Student: What chemical problem does this site on Thymocyte nuclear protein 1 pose for an antibody?

Tutor: It is a surface of loops, short helices and strands, where aromatic rings and prolines lie among acidic, basic and amide groups. A binder has to cover the nonpolar parts while offering partners to any polar groups it takes out of water.

Student: The target sequence is: MRYWLMKSEPESFSIDDLKKRPNKTEPWDGVRNYQARNFMRDQMQVGDQVFFYHSNCDVPGIYGLAEIASTAYPDPTQFIENHHHYDATAKPEEPRWMLVDVRYLRHLKKPISLNLLKEHVEKLQGCPLIMKGNRLSVMPIRPEHWKAILALE

The starting antibody Fv is: VH: QVQLVESGPALVKPTQTLTLTCSFSGFSLSTGGIAVSWIRQPPGKALEWLALILSNDIKFYSSSLKTRLTISKDTSKSQVVLTMTNMDPVDTATYYCARVAFYEGGFMFPFDLWGRGTLVTVSS VL: QPVLTQPPSASGTPGQRVTISCSGSSSYKELHGVSWYQQVPGTAPKLLIYGDDSRPSGVPDRFSGSKSATSASLAISGLQSEDEADYYCAALDVKLALAWVFGGGTKLTVL

Here is the predicted structure of the unmutated complex.
């Protein structure tokens, strides 16, 4: 069992939108960072637990839990010219970008804001989410950090 | 108004090259978000996907048949062409062209419109 | 290419609910982007379900799709005589972004 945090802008796709999806599942498309792609391609397994994080909004933070619902497979949006995630350099025979399916589990009782997480830095030593300069939209969470973060619910 | 029509030879001899044309109307391949695909169906058998071409000329082929297939388009004529080399009697099938549509938000409508199909018989 | 397995036939009486399954082979267990097609004999296929469980405009709501990780189902409720047709599932090929694999098809008979 591994633990992840995945960021989404709620104006584009929120935890509420995920809950409303068929089978409460959505392809996590549009990832265009190589390190995040490598996490999805090389490390994620079905059933891994996910903090659904809202970014670029009034109160950034963790709003719900989800799980990884598929192994990684090619992201078709890289090939669609009128799509905002289009990559003109991607090749059909060797797709550059991958995605996984993500399934809704639950809302948190209260969102765990980024500000609240930063107030508990001593419990979260080495957590990538609070590290200065980290811009990853997909990141691993150590089990001790997962437990500490959930305790803030 | 929106339609696709397949055309090509009804009869082909073994080893010959098949060329099929899909002529379509009511939509264009000059803008993004549209693709045209070829699918075949041997008599009494299942559908088999062959190839797809996107508006930006990106192409995908069936892995098992890719050495025999070429797909191309002529946007000004609203046509997509499939070429299949080294025809064999097992390639006898109805050949369909079909549309794939992509909408903003990442939704895909696979084969939302089909042509009526054209039967190609390969006989010795 | 992996094969999607469907039962070769299914049957029901008018008004009943019938389900048709679609599952991947051992080398193609995960299904992605499942769609379903109805083919009345002598005609081209028609899209019934896309994106695992969504209906295009004009398809009656008695047709519904569902999916688990390794299998998909088409359900037809309130079965009618005009539902007698062949039904095909299709899914995305996991190796290519925009390639498809079709199931073997199911002949539905309405008794």
């Amino acid at each position: 069992m591994r633990y992840w945090l995945m960021k989404s802008e709620p104006e584009s796709f929120s935890i509420d939108d995920l809950k409303k999806r068929p089978n409460k599942t959505e392809p996590w498309d549009g990832v265009r960072n190589y390190q995040a792609r490598n996490f999805m391609r090389d490390q994620m397994q079905v059933g891994d637990q996910v903090f659904f994080y809202h970014s670029n909004c009034d109160v950034p933070g963790i709003y719900g839990l989800a799980e990884i619902a598929s192994t990684a497979y090619p992201d078709p949006t890289q090939f669609i010219e009128n799509h905002h995630h289009y990559d003109a350099t991607a090749k059909p025979e060797e797709p550059r970008w991958m995605l996984v399916d993500v399934r809704y589990l639950r809302h948190l009782k209260k969102p765990i804001s980024l500000n609240l997480l930063k107030e508990h830095v001593e419990k979260l030593q080495g957590c990538p989410l609070i590290m200065k300069g980290n811009r990853l939209s997909v990141m691993p969470i150590r089990p001790e950090h997962w437990k500490a973060i959930l305790a803030l619910e | 108004q929106v339609q696709l029509v397949e055309s090509g030879p009804a009869l082909v001899k073994p080893t010959q090259t098949l060329t099929l044309t899909c002529s379509f109307s009511g939509f264009s391949l000059s803008t993004g978000g549209i693709a045209v695909s070829w699918i075949r169906q041997p008599p009494g058998k299942a559908l088999e996907w062959l190839a797809l071409i996107l508006s930006n000329d990106i192409k995908f082929y069936s892995s098992s048949l890719k050495t025999r297939l070429t797909i191309s388009k002529d946007t000004s004529k609203s046509q997509v062409v499939l070429t299949m080399t080294n025809m064999d009697p097992v390639d006898t099938a109805t050949y369909y062209c079909a549309r794939v549509a992509f909408y903003e938000g990442g939704f895909m409508f696979p084969f939302d419109l089909w042509g009526r199909g054209t039967l190609v018989t390969v006989s010795s | 290419q992996p094969v999607l397995t469907q039962p070769p036939s299914a049957s029901g009486t008018p008004g009943q609910r019938v389900t048709i399954s679609c599952s991947g082979s051992s080398s193609y267990k995960e299904l992605h982007g499942v769609s379903w097609y109805q083919q009345v004999p002598g005609t081209a296929p028609k899209l019934l379900i896309y994106g695992d469980d969504s209906r295009p405009s004009g398809v009656p709501d008695r047709f519904s799709g569902s999916k688990s990780a390794t299998s998909a189902s088409l359900a037809i409720s309130g079965l009618q005589s005009e539902d007698e047709a062949d039904y095909y599932c299709a899914a995305l090929d996991v190796k290519l972004a925009l390639a498809w694999v079709f199931g073997g098809g199911t002949k539905l008979t309405v008794l």

How should I read the results?

Tutor: Every structure and outcome here is an in silico prediction of binding, based on how a model rates the interface. Binder residues are marked HC or LC for the heavy or light chain, and unmarked residues are the target's. Numbering runs sequentially along each chain. Each round is compared with the reference, the best design so far.

Student: The first round is HC G33S, in CDR-H1. How does it fare?

Tutor: It is favored by the calculation and becomes the reference. The glycine grazes I80 and N82, and the serine only N82. Nearby, HC L54 settles against F79 and HC N56 gains a hydrogen bond to Y86, while the HC G32 backbone loses its bond to N82. The benefit may therefore be indirect, through a shift in the loops.

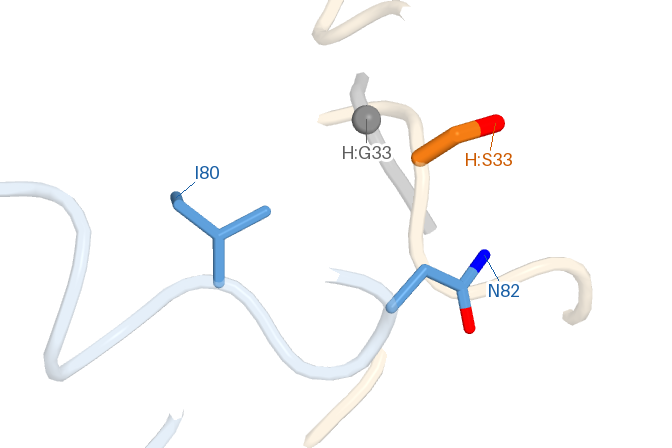
HC G33S beside I80 and N82, with the old side chain gray, the new one orange and target residues blue. Dashes in these pictures mark polar contacts in a single prediction; some don't hold up in repeat predictions, and the text doesn't count them.

Student: What about its neighbor, HC G32N?

Tutor: The predicted effect is negative. Glycine skims I80, E81 and N82, whereas asparagine skims only N82. HC F107 picks up E26 and LC D53 bonds to N23, but hydrogen bonds from HC N56 to Y86 and LC H32 to D101 disappear. Glycine may allow a loop shape that other residues resist.

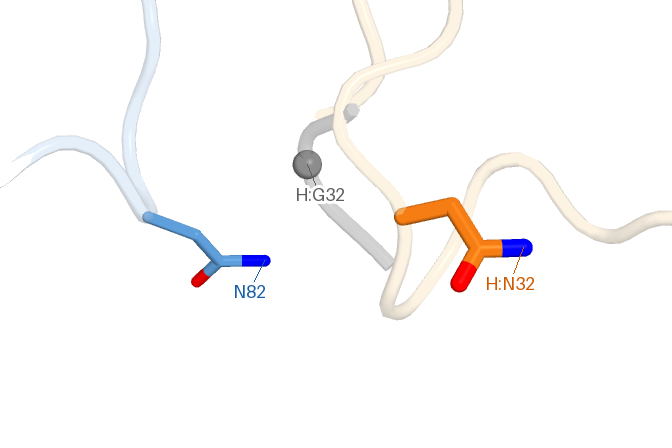
HC G32N near N82, with the old binder superimposed on the new pose.

Student: And HC F60W, in CDR-H2?

Tutor: That is expected to reduce affinity. Either ring rests against F79 and P92, so the larger indole finds no new partner. HC L54 gains I80, but HC N56 loses its bond to Y86, suggesting that the bulk nudges the loop.

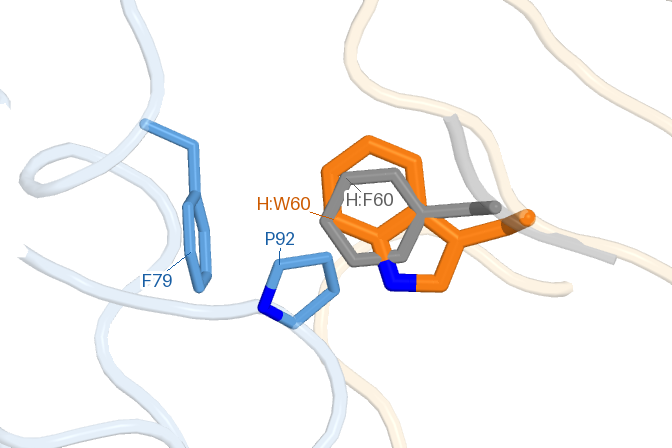
HC F60W with F79 and P92.

Student: What does HC T31A do in CDR-H1?

Tutor: It is predicted to be tolerated, with no real change, so threonine stays. Both residues hydrogen-bond to N82 through the backbone, which needs no threonine hydroxyl.

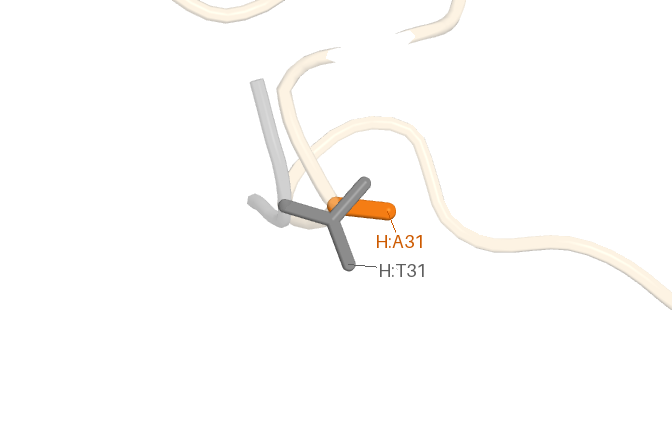
HC T31A, with no target residue close enough to draw.

Student: How does HC L54P, in CDR-H2, turn out?

Tutor: It is predicted to be severely damaging. Leucine lies against F79, and with proline the model cannot place the antibody reliably. Proline shortens the nonpolar reach, removes a backbone NH and restricts the chain, any of which could upset this loop.

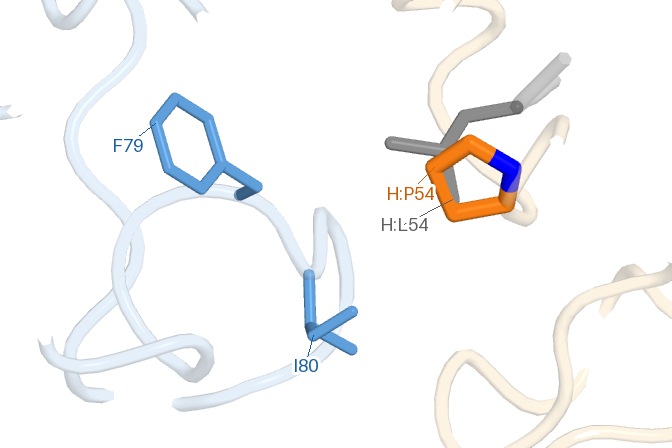
HC L54P with F79 and I80.

Student: On the light chain, what happens with LC A97Y in CDR-L3?

Tutor: The calculation strongly disfavors it. Alanine's methyl group nestles against P76 and F79, while the tyrosine variant has no dependable binding pose. I infer that the space is too tight for a large ring.

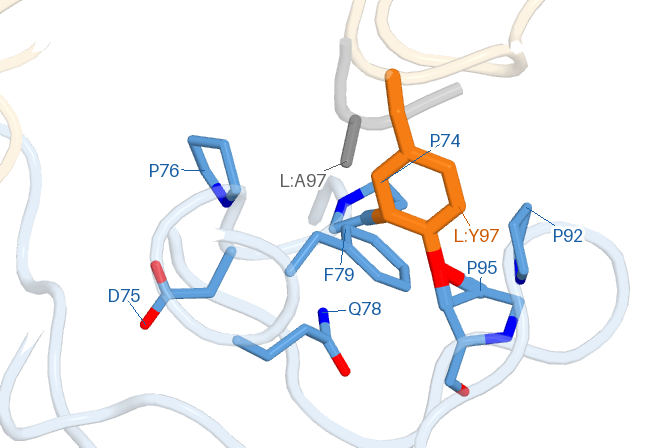
LC A97Y amid P74, D75, P76, Q78, F79, P92 and P95.

Student: And HC I58L, in CDR-H2?

Tutor: It is computed to be neutral and is not kept. Both isomers cover F79 and P92, so this spot seems to accept either branching pattern in a nonpolar side chain of that size.

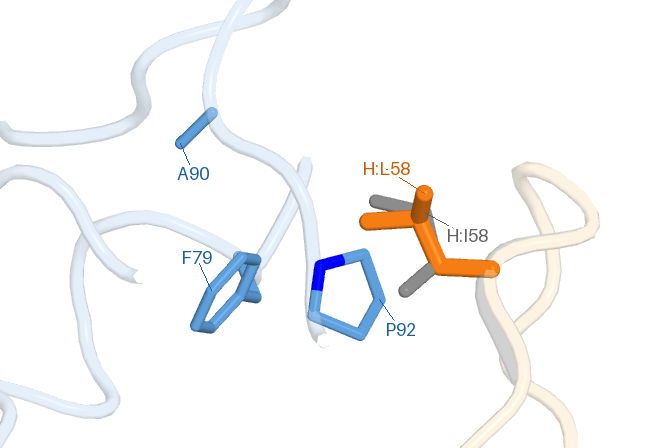
HC I58L with F79, A90 and P92.

Student: What comes of LC V94F, in CDR-L3?

Tutor: This replacement is computed to be unfavorable. Valine only brushes Y73 and P74, and phenylalanine does no more despite its size. The contacts do not explain the decline.

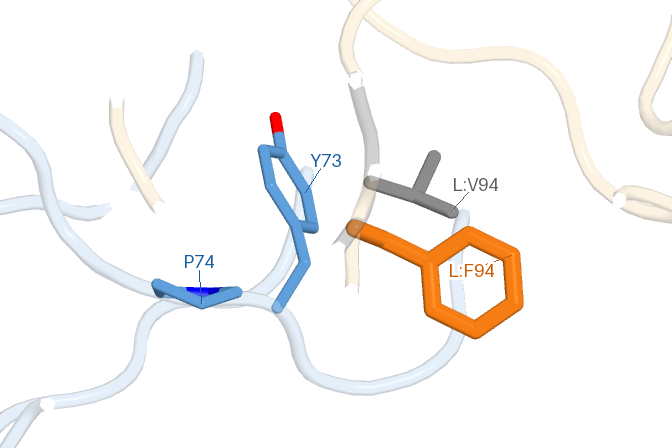
LC V94F near Y73 and P74.

Student: How about LC H32F, in CDR-L1?

Tutor: A large loss of affinity is expected. Histidine leans on Y73 and hydrogen-bonds to D101, but with phenylalanine the docking becomes uncertain. Phenylalanine keeps an aromatic ring and gives up the nitrogens, which suggests that the position needs hydrogen bonding as well as a flat face.

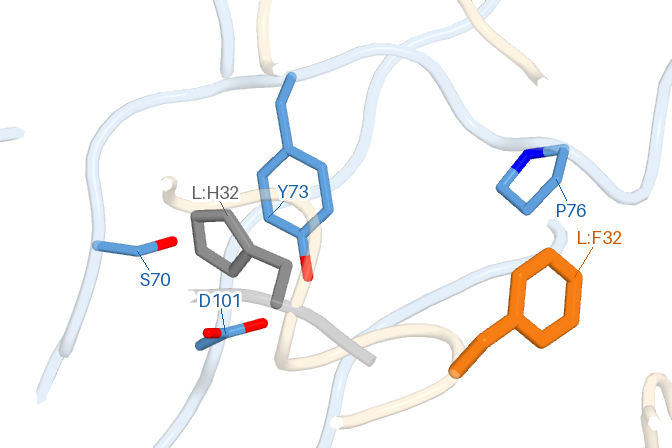
LC H32F with S70, Y73, P76 and D101, the variant overlaid on the earlier design's pose.

Student: The next round combines HC G32H, HC N56K and LC L98M. What is the result?

Tutor: Together they are disfavored by the calculation. HC N56 hydrogen-bonds to the F79 backbone and Y86 and touches E81, yet lysine holds no lasting contact, even with that acid as a possible partner. Histidine loses the light touches of HC G32. Methionine keeps the P76 contact of LC L98 and adds F79.

Elsewhere, bonds form from the HC G106 backbone to D29 and from LC H32 to T71, while the light chain loses contacts with D101 and P22. Losing the asparagine's bonds is a plausible cost, but no replacement is isolated.

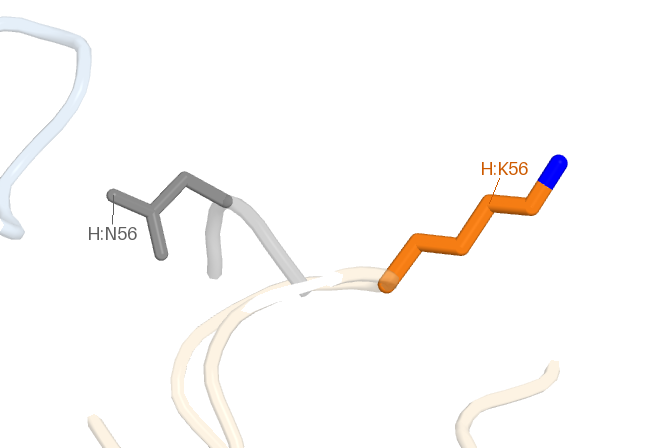
HC N56K, with the old binder superimposed on the new pose and no target residue close enough to draw.

Student: Back in CDR-H1, what does HC S33L do?

Tutor: It is predicted to be damaging. Leucine, like serine, makes only glancing contact with N82, so the contacts offer little explanation. Since serine outranks both glycine and leucine, a small polar side chain may suit this loop.

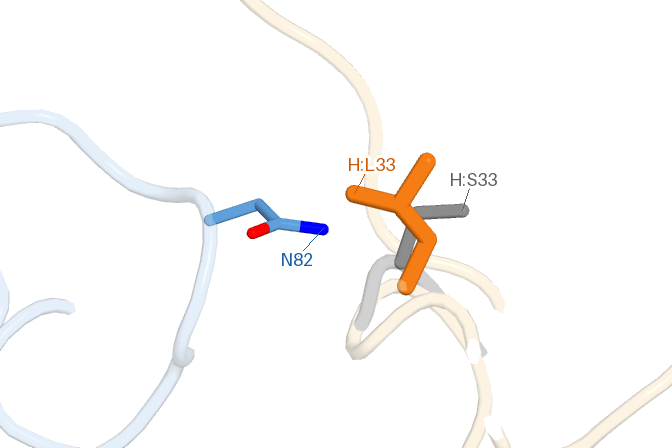
HC S33L beside N82.

Student: What about HC T31Y, HC F102I and LC G51R together?

Tutor: The predicted net effect is negligible, and none is carried forward. In CDR-L2, arginine reaches the target where glycine does not, forming a salt bridge with E26 but also pressing against the like-charged R21. LC D52 gains a salt bridge to R21, and in CDR-H3 isoleucine keeps phenylalanine's contact with I80. However, tyrosine loses the backbone bond from HC T31 to N82, and LC E30 loses its bonds to T71. Gains and losses may cancel.

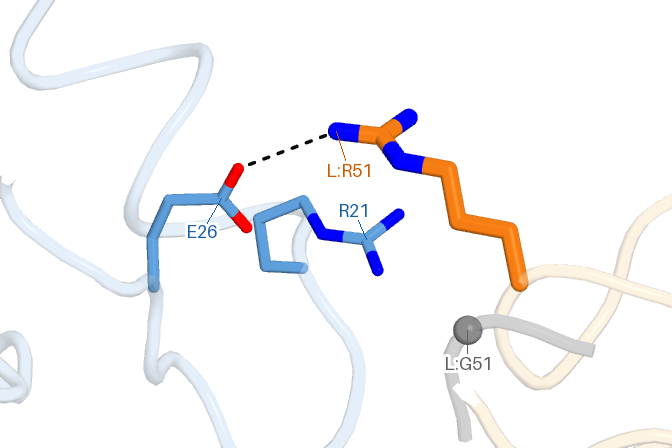
LC G51R with R21 and E26.

Student: And a charge reversal in CDR-L1, LC E30K?

Tutor: The predicted effect on binding is negative. Glutamate sits against S70 and T71, hydrogen-bonding to the latter's backbone and side chain. Lysine trades these for a salt bridge with D101, and HC S55 gains a bond to E81. An exposed ion pair competes with water, so it may not repay leaving T71.

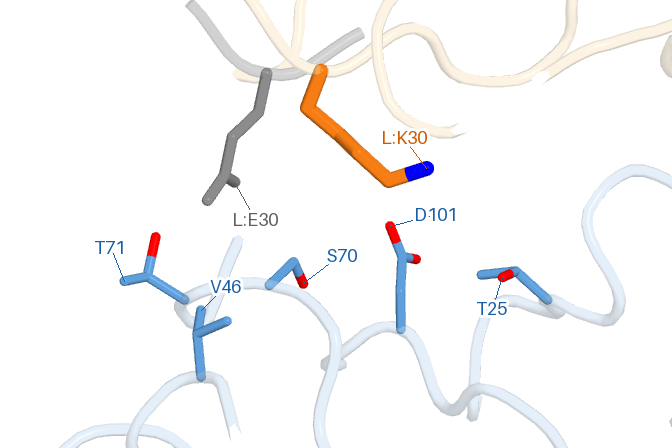
LC E30K with T25, V46, S70, T71 and D101.

Student: How does HC G105R, in CDR-H3, compare?

Tutor: It is expected to enhance affinity, and it joins HC S33 in the reference. Glycine has no steady partner, whereas arginine reaches loosely toward S12, F13, E26, D29 and H83. A long, positive side chain plausibly suits those acids and the F13 ring, though the contacts are faint.

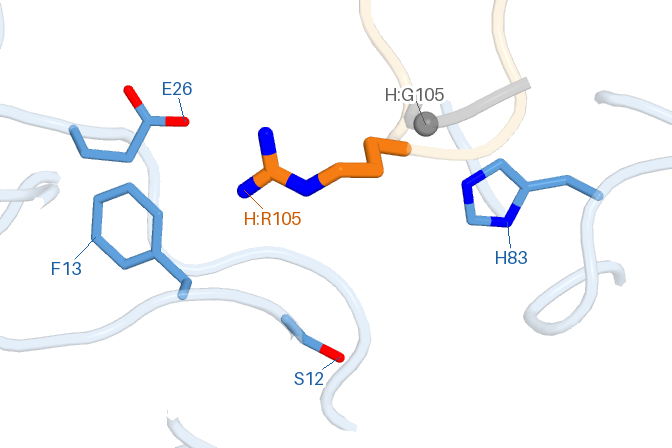
HC G105R with S12, F13, E26 and H83.

Student: What happens with LC V94P?

Tutor: The calculation is indifferent, so valine remains. Proline still grazes P74 and lets go of Y73. Alongside the phenylalanine result, this suggests a peripheral position where compact residues serve about equally well.

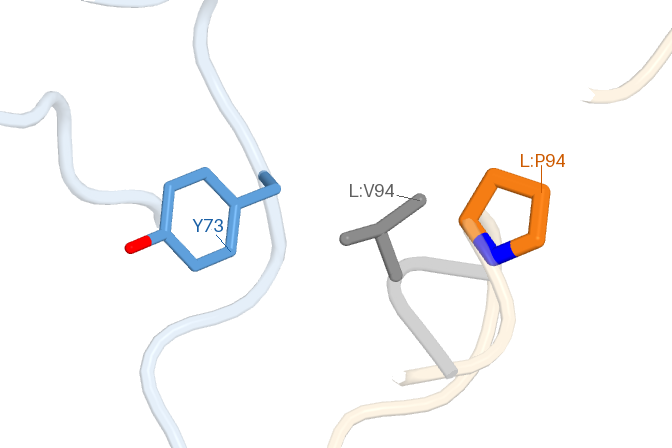
LC V94P near Y73.

Student: What is the outcome for HC E104D, LC E30H and LC D53Y?

Tutor: The combination is predicted to be advantageous, and all three enter the reference. In CDR-L2, aspartate packs only against P22, while tyrosine spreads over P22, N23 and T25 and hydrogen-bonds to N23. Histidine gives up the bonds of LC E30 but, unlike lysine, stays against T71, whose backbone now bonds to LC H32. In CDR-H3, the shortened acid merely shifts a faint contact from H84 to H83, while HC R105 gains packing with F13 and HC F107 with P27.

Tyrosine's broad ring and polar tip are an appealing explanation, but the credit belongs to the set.

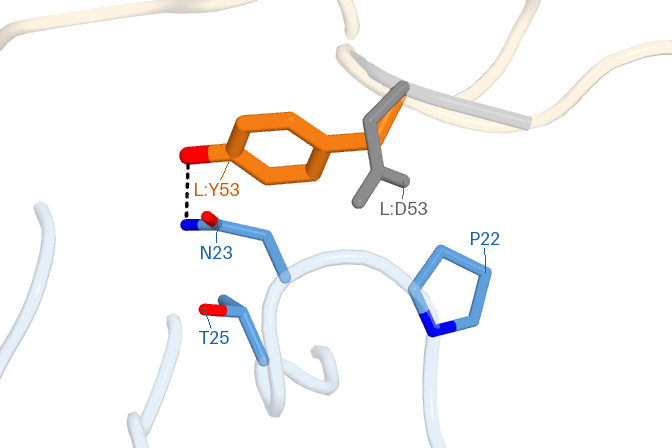
LC D53Y with P22, N23 and T25, the old binder superimposed on the new pose.

Student: And HC F102Y?

Tutor: It is predicted to be tolerated without a gain, so phenylalanine stays. Tyrosine keeps I80 and adds P76, while HC F107 slips off E26 and P27, perhaps offsetting that addition.

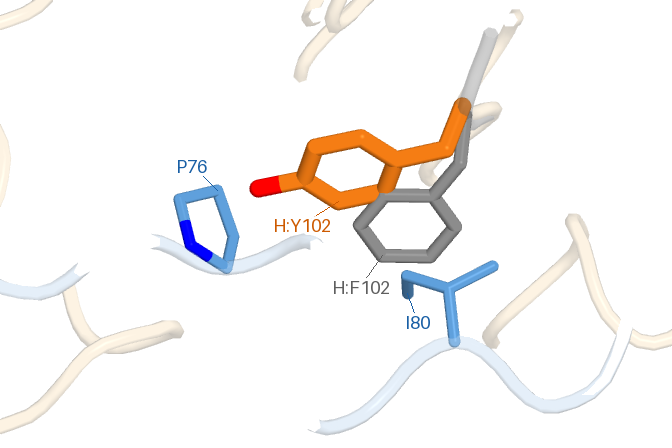
HC F102Y with P76 and I80.

Student: Which design is best overall?

Tutor: The one carrying HC G33S, HC E104D, HC G105R, LC E30H and LC D53Y. The calculation favors it over the start by a wide margin and is confident of its interface.

Its sequence is: VH: QVQLVESGPALVKPTQTLTLTCSFSGFSLSTGSIAVSWIRQPPGKALEWLALILSNDIKFYSSSLKTRLTISKDTSKSQVVLTMTNMDPVDTATYYCARVAFYDRGFMFPFDLWGRGTLVTVSS VL: QPVLTQPPSASGTPGQRVTISCSGSSSYKHLHGVSWYQQVPGTAPKLLIYGDYSRPSGVPDRFSGSKSATSASLAISGLQSEDEADYYCAALDVKLALAWVFGGGTKLTVL

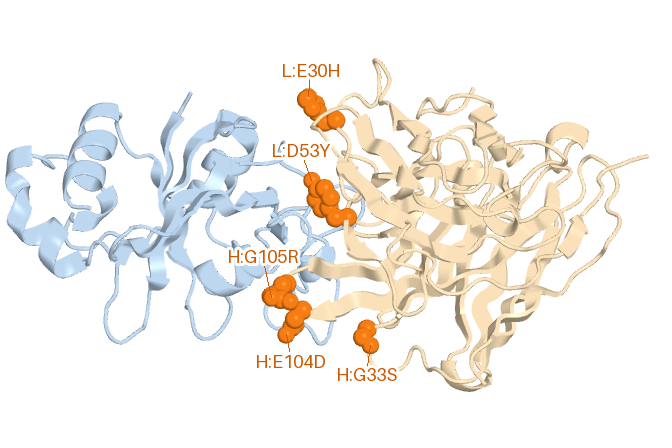
The whole final complex, with the target pale blue, the binder pale orange and side chains that differ from the start as orange spheres.

Student: So what does this target want from a binder?

Tutor: The predictions favor a fitted nonpolar cover for P76, F79, I80 and P92. It comes from leucine at HC 54 and LC 98, isoleucine or leucine at HC 58, phenylalanine at HC 60, a small alanine at LC 97, and phenylalanine or tyrosine at HC 102. Along the edge, HC N56 bonds to the F79 backbone and the HC T31 backbone to N82, with glycine preferred at HC 32 and serine at HC 33.

They also favor a ring that can hydrogen-bond at LC 32, beside T71 and Y73, and arginine at HC 105, which in the final model lies against F13 and pairs with E26 despite the nearby R21. HC F107 covers R21, E26 and P27. LC H30 against T71 and LC Y53 across P22, N23 and T25 are supported only as part of a combination.

The calculation argues most strongly against proline at HC 54, a bulky ring at LC 97 and a purely nonpolar ring at LC 32. It also discourages adding bulk that finds no new partner, as at HC 33, HC 60 and LC 94, and abandoning T71 for a salt bridge.